A phenylalanine sits among leucines and valines on a helical face of the IS21 family transposase from Alphaproteobacteria, with charged residues nearby. This is the site for an 85-residue minibinder. All structures and binding outcomes here are computed, and none has been measured.

Target sequence: MPGRHVTDQQMRLFMTLRQTHSTPVAAAKAGISQATGYRLQADPTLPSQKKIARSRRRPDPLADIFDTEVVPLLRSSPGIRPVAVYEELMRRHPDLGTGLGRTLERRMRARKAEQS

Starting binder: SLEEIANVVLIVIMFAEKFKMPLKTLLRMIDSLIDLYEDDPNMLSTLREMRSKLEQIKNSSGGRRQEFIDFLEGKVAELEAEMNQ

Backbone model:
């Protein structure tokens, strides 16, 4: 069913053809519509990877946490420091925090201390 | 203020780096920040620049999260240099 389902193989072929052909030509050769070709150019995530991401879109907890928790913190506390945002999120969601966040937090604290 | 703008950019870096967010999720985050800061033209100027760069990276074949993080760290350095003048 051309143009309805984009497979990983069709996307790889399209992206390869895009190296030497325009989007309309690459789409035609890959067996996808021009509209699909422009969408794939804008979002080159493989369909199998999109399927995983799409199935988790509604329960994407990081996007939801940002919109429901971080944005309100920024609104209610203008000038809140990045380390305070991080600490509050780790308090609310301890399953998110390990290792790598501490490195970035330390860099942010060092930058703040130099400015004070 | 420049410090507040730098703080927001650092928050975006934190989410991008620590949580390894997909590029389209980062774009959603930036759009939420643009909406939040609708009355702050200096913040909006920075946020819109970030959005434009992220779209460029998303539209490139093989665009990577680290490319965006590197851009953001450069932006923080620019803001910090400006604060020291």
């Amino acid at each position: 069913m051309p143009g309805r389902h984009v497979t990983d193989q069709q996307m790889r072929l399209f992206m390869t053809l895009r190296q030497t052909h325009s989007t309309p030509v690459a789409a035609a050769k890959a067996g996808i519509s021009q509209a699909t070709g422009y969408r794939l150019q804008a979002d080159p995530t493989l369909p199998s990877q999109k399927k995983i991401a799409r199935s988790r879109r509604r329960p994407d907890p990081l996007a939801d946490i940002f919109d429901t928790e971080v944005v309100p913190l920024l609104r209610s506390s203008p000038g809140i420091r990045p380390v305070a945002v991080y600490e509050e999120l780790m308090r609310r969601h301890p399953d998110l925090g390990t290792g790598l966040g501490r490195t970035l937090e330390r860099r942010m604290r060092a930058r703040k201390a130099e400015q004070s | 203020s420049l410090e507040e703008i730098a703080n927001v950019v650092l928050i975006v870096i934190m989410f991008a780096e620590k949580f390894k967010m997909p590029l389209k999720t980062l774009l959603r985050m930036i759009d939420s920040l643009i909406d939040l800061y609708e009355d702050d033209p200096n913040m909006l100027s920075t946020l819109r620049e970030m959005r434009s760069k992220l779209e460029q990276i998303k539209n490139s074949s093989g665009g990577r999260r680290q490319e965006f993080i590197d851009f953001l760290e450069g932006k923080v350095a620019e803001l910090e240099a400006e604060m020291n003048q």

From helix 1, the binder sets Ile11 against the target's Pro82 and Val85, Phe15 against Phe66, Val70 and Leu89, and Phe19 against Leu62 and Leu96. From helix 2, Met29 and Leu33 also meet Phe66. Every replacement is in the binder, and each candidate is built on and compared with the current lead, initially this design.

With p.Thr25Ser, the binder is predicted to bind more tightly. Thr25, in helix 2, rested on the target's Ala63, whereas serine hydrogen-bonds to Asp60. Binder Met21 now reaches Ala63, perhaps because losing a methyl group makes room. This candidate becomes the current lead.

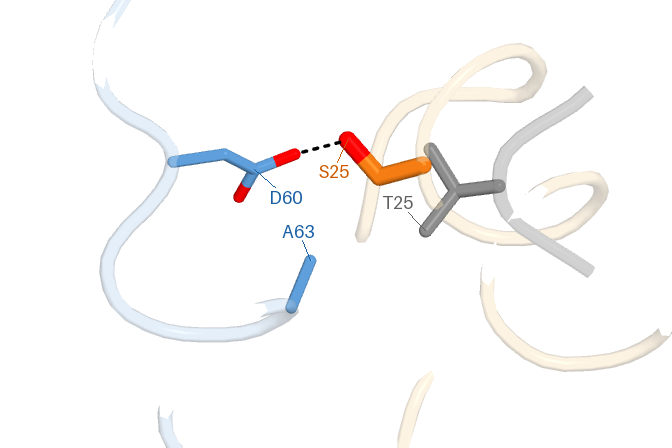
The p.Thr25Ser replacement beside target Asp60 and Ala63, with the old side chain gray, the new one orange and target residues blue. Only one of the repeated predictions is pictured each time, with dashes for its possible hydrogen bonds; the text follows the consensus of the predictions, so the two can differ.

The candidate p.Met14Thr/p.Phe15Tyr/p.Leu36Glu/p.Tyr37Val is predicted to bind far more weakly and is dropped. It has no reliable pose, so its contacts are unknown. Met14, Phe15 and Leu36 all lay on largely nonpolar target surface, which plausibly suits their more polar replacements poorly.

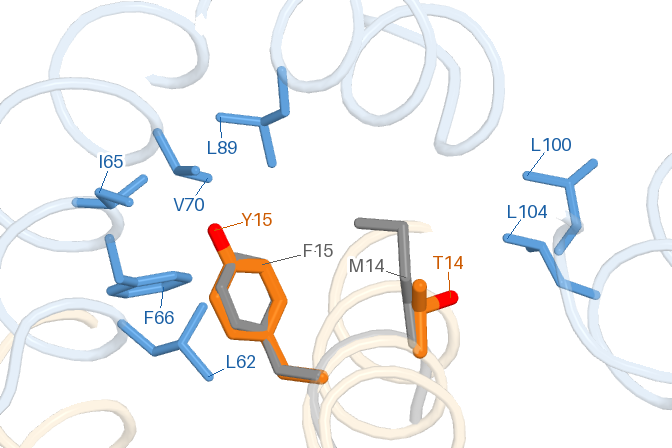
Replacements p.Phe15Tyr and p.Met14Thr, laid onto the earlier pose, near target Phe66, Val70, Leu89 and Leu104.

Tighter binding is predicted for p.Glu3Gln/p.Pro22Arg/p.Lys58Ile/p.Met83Leu, and all four are carried forward. Pro22, in the loop after helix 1, had no lasting contact, but arginine forms a salt bridge with target Asp60, despite the like charge of target Arg58 nearby. Gln3 only grazes target Arg81, and the other two make no steady contact. The bridge is an appealing explanation, though it is not tested alone.

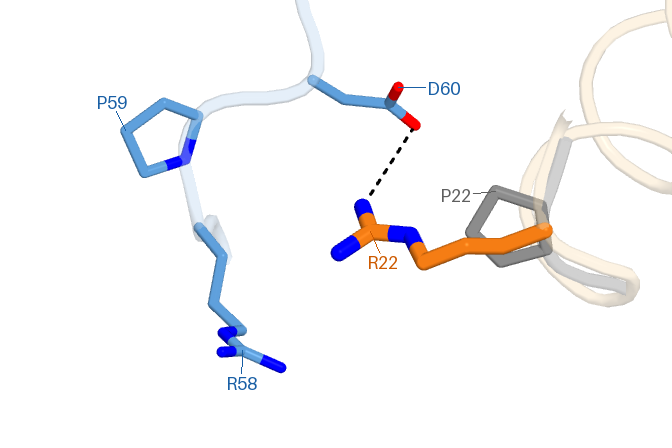
The p.Pro22Arg replacement with target Arg58, Pro59 and Asp60.

Next, p.Glu4Pro/p.Lys20Gly/p.Ser32Thr/p.Glu73Lys is predicted to bind more tightly and takes over as the current lead. Thr32, in helix 2, keeps serine's contact with target Phe66 but loses its hydrogen bond to Asp67. Position 4 still just brushes target Pro78, while 20 and 73 remain out of contact. Binder Arg22 and Arg28 now lean on target Arg58 and Arg57, respectively, but the contacts do not clearly explain the gain.

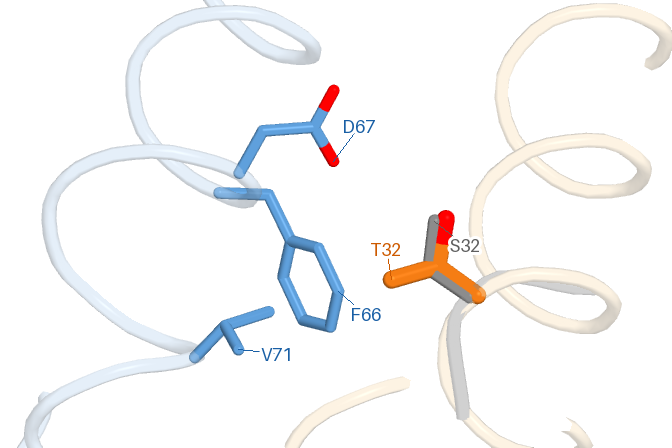
The p.Ser32Thr replacement near target Phe66, Asp67 and Val71, with the old binder laid onto the new pose.

For p.Ile11Thr/p.Ser25Thr/p.Thr32Ser/p.Lys75Val, the prediction is much weaker binding, so the current lead stays. Smaller, polar Thr11 barely reaches target Pro82 and Val85, which isoleucine covered. Thr25 keeps the hydrogen bond to target Asp60 and Ser32 regains one to Asp67, but binder Met21 leaves target Ala63. Position 75 stays out of contact. Lost packing at 11 is a likely contributor, although two earlier replacements are also undone.

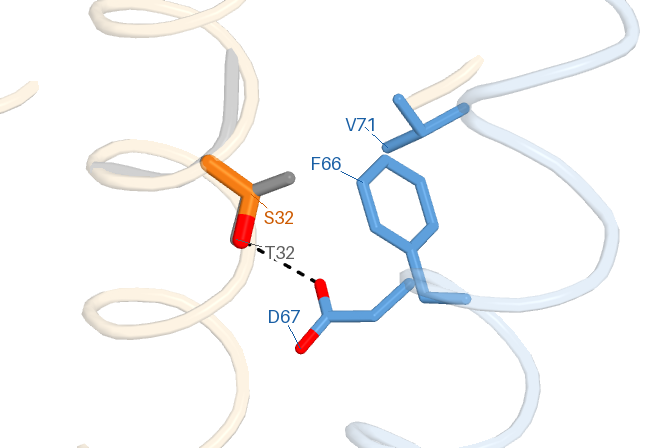
The p.Thr32Ser replacement near target Phe66 and Asp67, with the old binder laid onto the new pose.

Making p.Leu10Glu leaves predicted binding about the same, and it is not kept. Glutamate lies against target Pro82 as leucine did, suggesting that its methylene groups are enough at this helix 1 position.

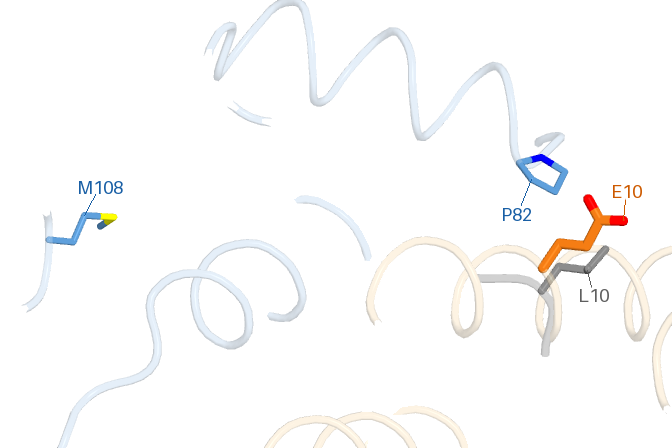
The p.Leu10Glu replacement with target Pro82 and Met108.

The combination p.Ile13Met/p.Phe15Ala/p.Phe19Gln/p.Met29Ala is predicted to bind far more weakly and is set aside. Ala15 loses all of phenylalanine's contacts. Phe19 had spanned target Leu62, Tyr86, Met90 and Leu96, but glutamine retains only Leu62. Ala29 still touches target Phe66, and position 13 touches nothing. The pose shifts and the Arg22 salt bridge breaks, probably because so much nonpolar bulk is gone.

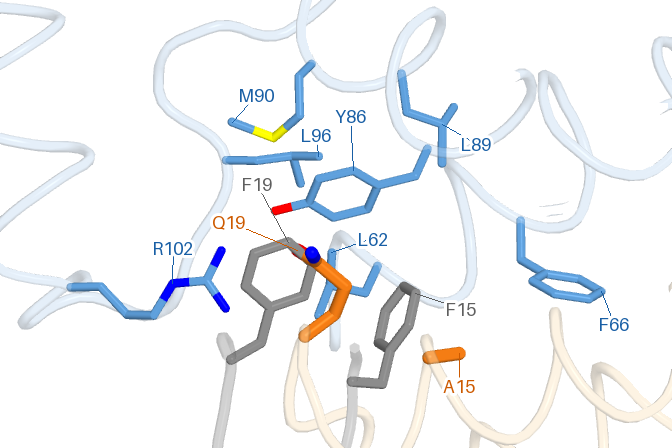
Replacements p.Phe19Gln and p.Phe15Ala among target Leu62, Phe66, Tyr86, Leu89, Met90 and Leu96.

Little changes in predicted binding with p.Lys24Arg, so lysine stays. Both side chains are positive, and neither holds a contact with the target from this spot in helix 2.

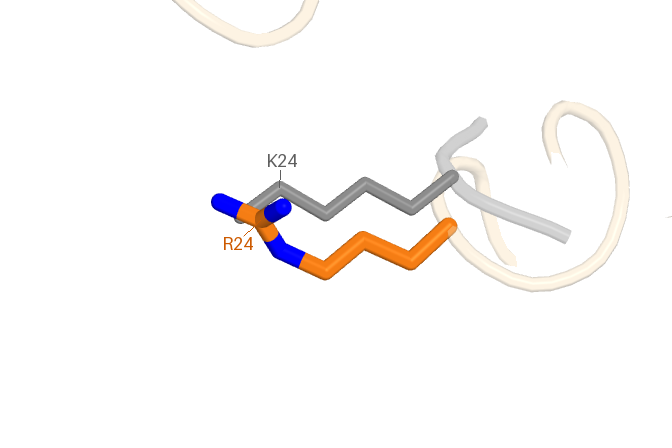
The p.Lys24Arg replacement, with no target residue close enough to draw.

A large predicted weakening follows p.Phe15Leu/p.Arg65His/p.Gln66His/p.Lys73Phe, which is discarded. Leu15 keeps target Phe66 but misses Val70 and Leu89. In helix 4, the histidines make no contact, while Phe73 picks up target Arg107. The pose moves and binder Arg22 loses its salt bridge. Leucine is nonpolar, but it may be too small to stand in for the ring.

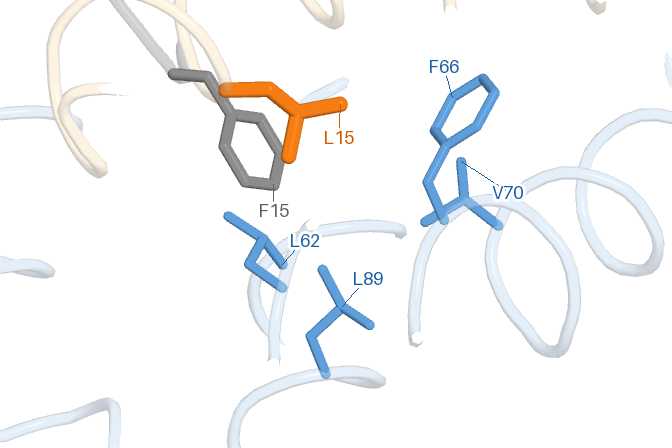
The p.Phe15Leu replacement with target Leu62, Phe66, Val70 and Leu89.

The candidate p.Asn7Asp/p.Leu33Asn/p.Tyr37Phe/p.Gln66Tyr is predicted to bind more weakly and goes no further. Asp7 still meets target Pro82 and Asn33 still meets Phe66, but these nonpolar partners offer little to a new charge or amide, which may explain the loss. Position 37 loses its faint touch on target Leu74, binder position 66 remains out of contact, and binder Ile11 slips off target Val85.

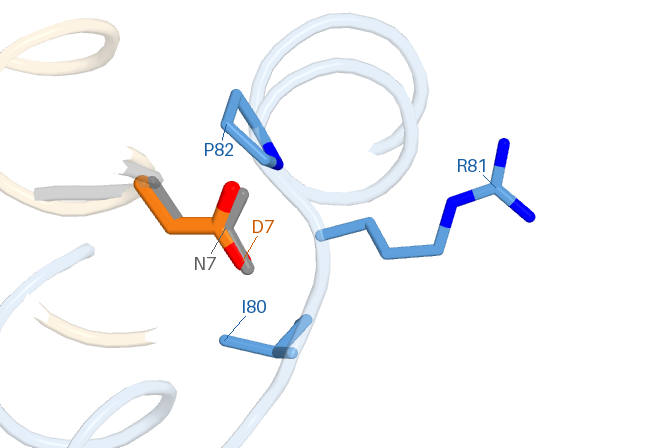
The p.Asn7Asp replacement near target Ile80, Arg81 and Pro82, with the old binder laid onto the new pose.

With p.Ile34Gln, predicted binding is essentially level, and the current lead stands. Neither residue engages the target from this helix 2 position. The pose shifts and binder Arg28 leaves target Arg57, hinting that this pairing matters little.

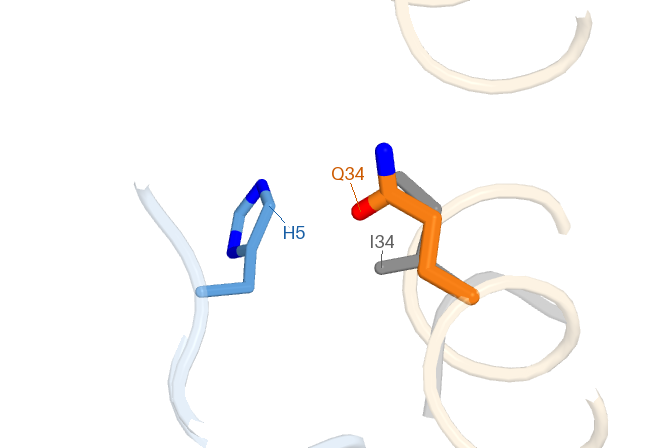
The p.Ile34Gln replacement and target His5, with the old binder laid onto the new pose.

The replacement p.Leu36Asp is predicted to bind more weakly and is not adopted. Leucine, in helix 2, lay across target Val71, Leu74 and Arg75. Aspartate forms a salt bridge with Arg75 but abandons the other two, and binder Asn7 gains a hydrogen bond to the backbone of target Ile80. The new polar contacts apparently cannot repay the lost nonpolar packing.

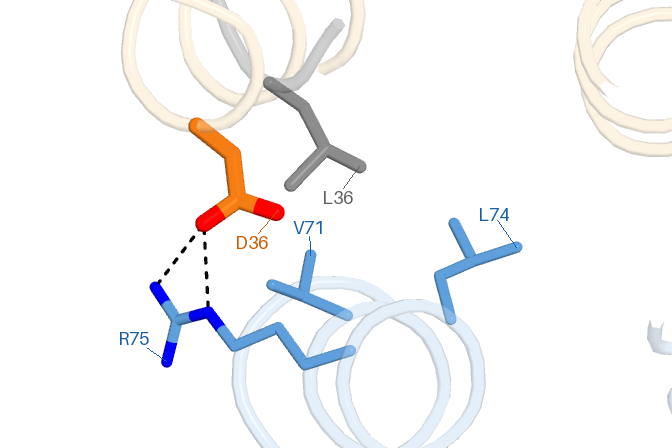
The p.Leu36Asp replacement with target Val71, Leu74 and Arg75.

No real difference in binding is predicted for p.Asn42Asp, so asparagine remains. This helix 3 position has no steady target partner with or without the charge.

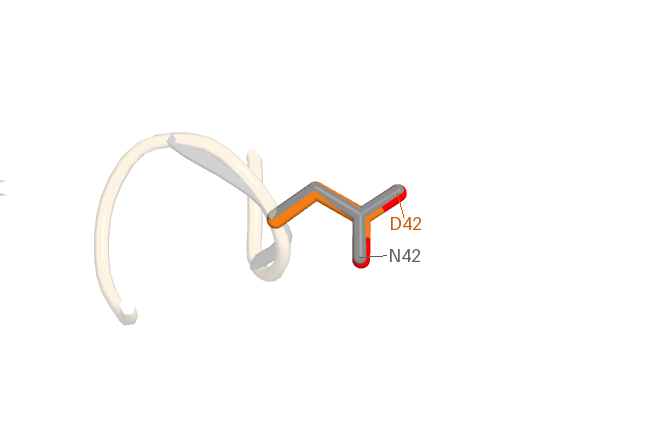
The p.Asn42Asp replacement, with the old binder laid onto the new pose and no target residue close enough to draw.

Far weaker binding is predicted for p.Asn7Lys/p.Ile11Met/p.Phe19Tyr/p.Tyr37Phe, which is dropped. No dependable pose emerges, so the cause is uncertain. The helix 1 replacements alter residues that covered both the target's Pro82 patch and its Leu62 patch, and longer side chains may not fit there.

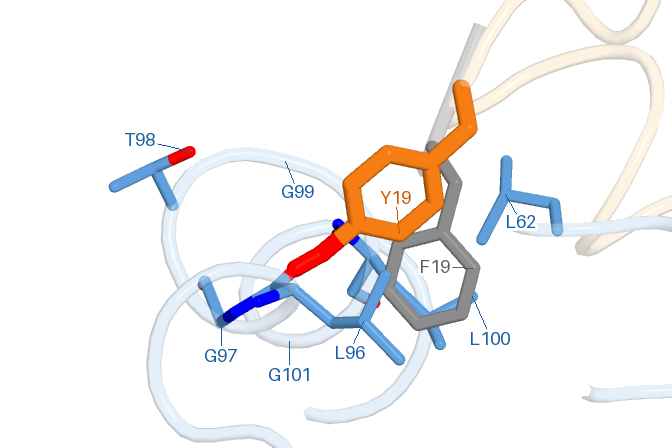
The p.Phe19Tyr replacement near target Leu62, Leu96 and Leu100.

The candidate p.Pro4Glu/p.Ile11Val/p.Lys18His/p.Arg22Glu is predicted to bind much more weakly, leaving the current lead in place. Val11, a carbon shorter than isoleucine, keeps target Pro82 but loses Val85. Glu22 gives up the salt bridge to target Asp60, whose charge it now shares. Both losses plausibly outweigh a new hydrogen bond from His18 to target Tyr86. Position 4 remains marginal.

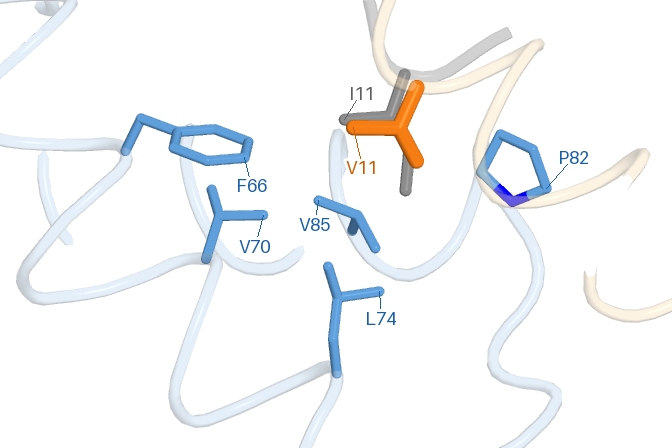
The p.Ile11Val replacement with target Phe66, Leu74, Pro82 and Val85.

With p.Phe15Tyr/p.Glu17Gln/p.Phe19Tyr/p.Arg65His, the binder is predicted to bind far more weakly, and nothing is kept. Tyr15 trades target Val70 for Leu62, and Tyr19 loses Tyr86 and Met90. Positions 17 and 65 make no contact either way. Each ring gains only a hydroxyl, which this greasy surface seems to accommodate badly.

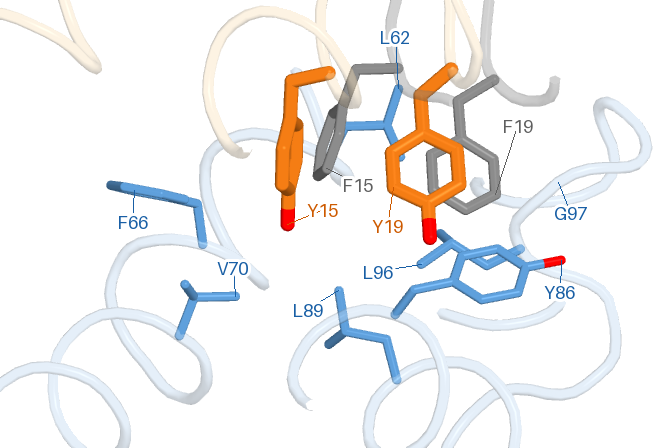
Replacements p.Phe19Tyr and p.Phe15Tyr among target Leu62, Phe66, Val70, Tyr86, Leu89 and Leu96.

Predicted binding weakens sharply for p.Phe15Met/p.Leu36Phe/p.Tyr37Ala/p.Gln66Met, and it is set aside. Phe36 keeps leucine's partners, while Ala37 and Met66 touch nothing on the target. Met15 holds target Phe66 but loses Val70 and Leu89, as leucine did, making the missing ring the likeliest cause.

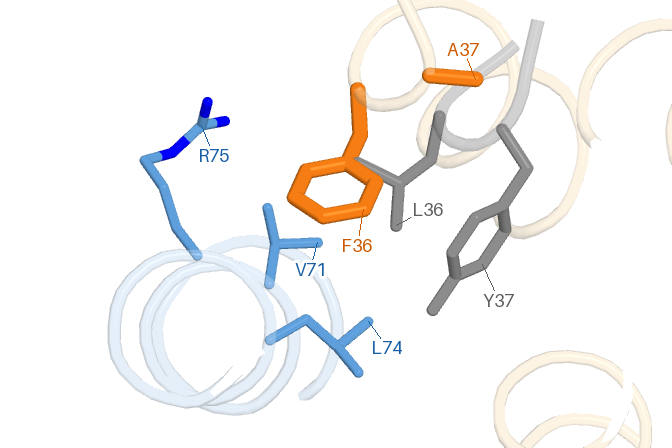
Replacements p.Leu36Phe and p.Tyr37Ala with target Val71, Leu74 and Arg75.

The best design overall carries p.Glu3Gln/p.Glu4Pro/p.Lys20Gly/p.Pro22Arg/p.Thr25Ser/p.Ser32Thr/p.Lys58Ile/p.Glu73Lys/p.Met83Leu. It is predicted to bind far more tightly than the starting binder, with a confidently modelled interface.

Its sequence: SLQPIANVVLIVIMFAEKFGMRLKSLLRMIDTLIDLYEDDPNMLSTLREMRSKLEQIINSSGGRRQEFIDFLKGKVAELEAELNQ

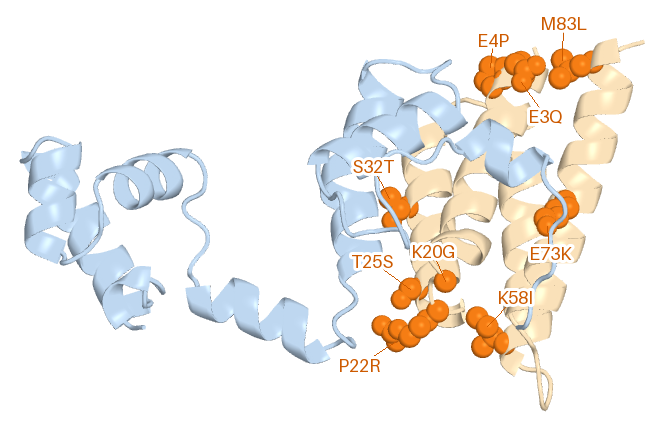
The whole final complex, with the target pale blue, the binder pale orange and side chains that differ from the start as orange spheres.

The predictions favor a well-fitted nonpolar core: binder Phe15 on target Phe66, Val70 and Leu89, Phe19 on Leu62, Tyr86, Met90 and Leu96, and Ile11 on Pro82 and Val85. Every candidate altering one of these is predicted to bind far more weakly, though each carries other replacements too. Helix 2 adds Met29, Thr32 and Leu33 around target Phe66, and Leu36 across Val71, Leu74 and Arg75. At the rim, the predictions favor a small Ser25 hydrogen-bonding to target Asp60 and, less certainly, a positive Arg22 beside it. Binder positions 10, 24, 34 and 42 tolerate the replacements tried. What the predictions discourage is shrinking the core side chains, adding hydroxyls to its rings, or trading the packing at 36 for a salt bridge.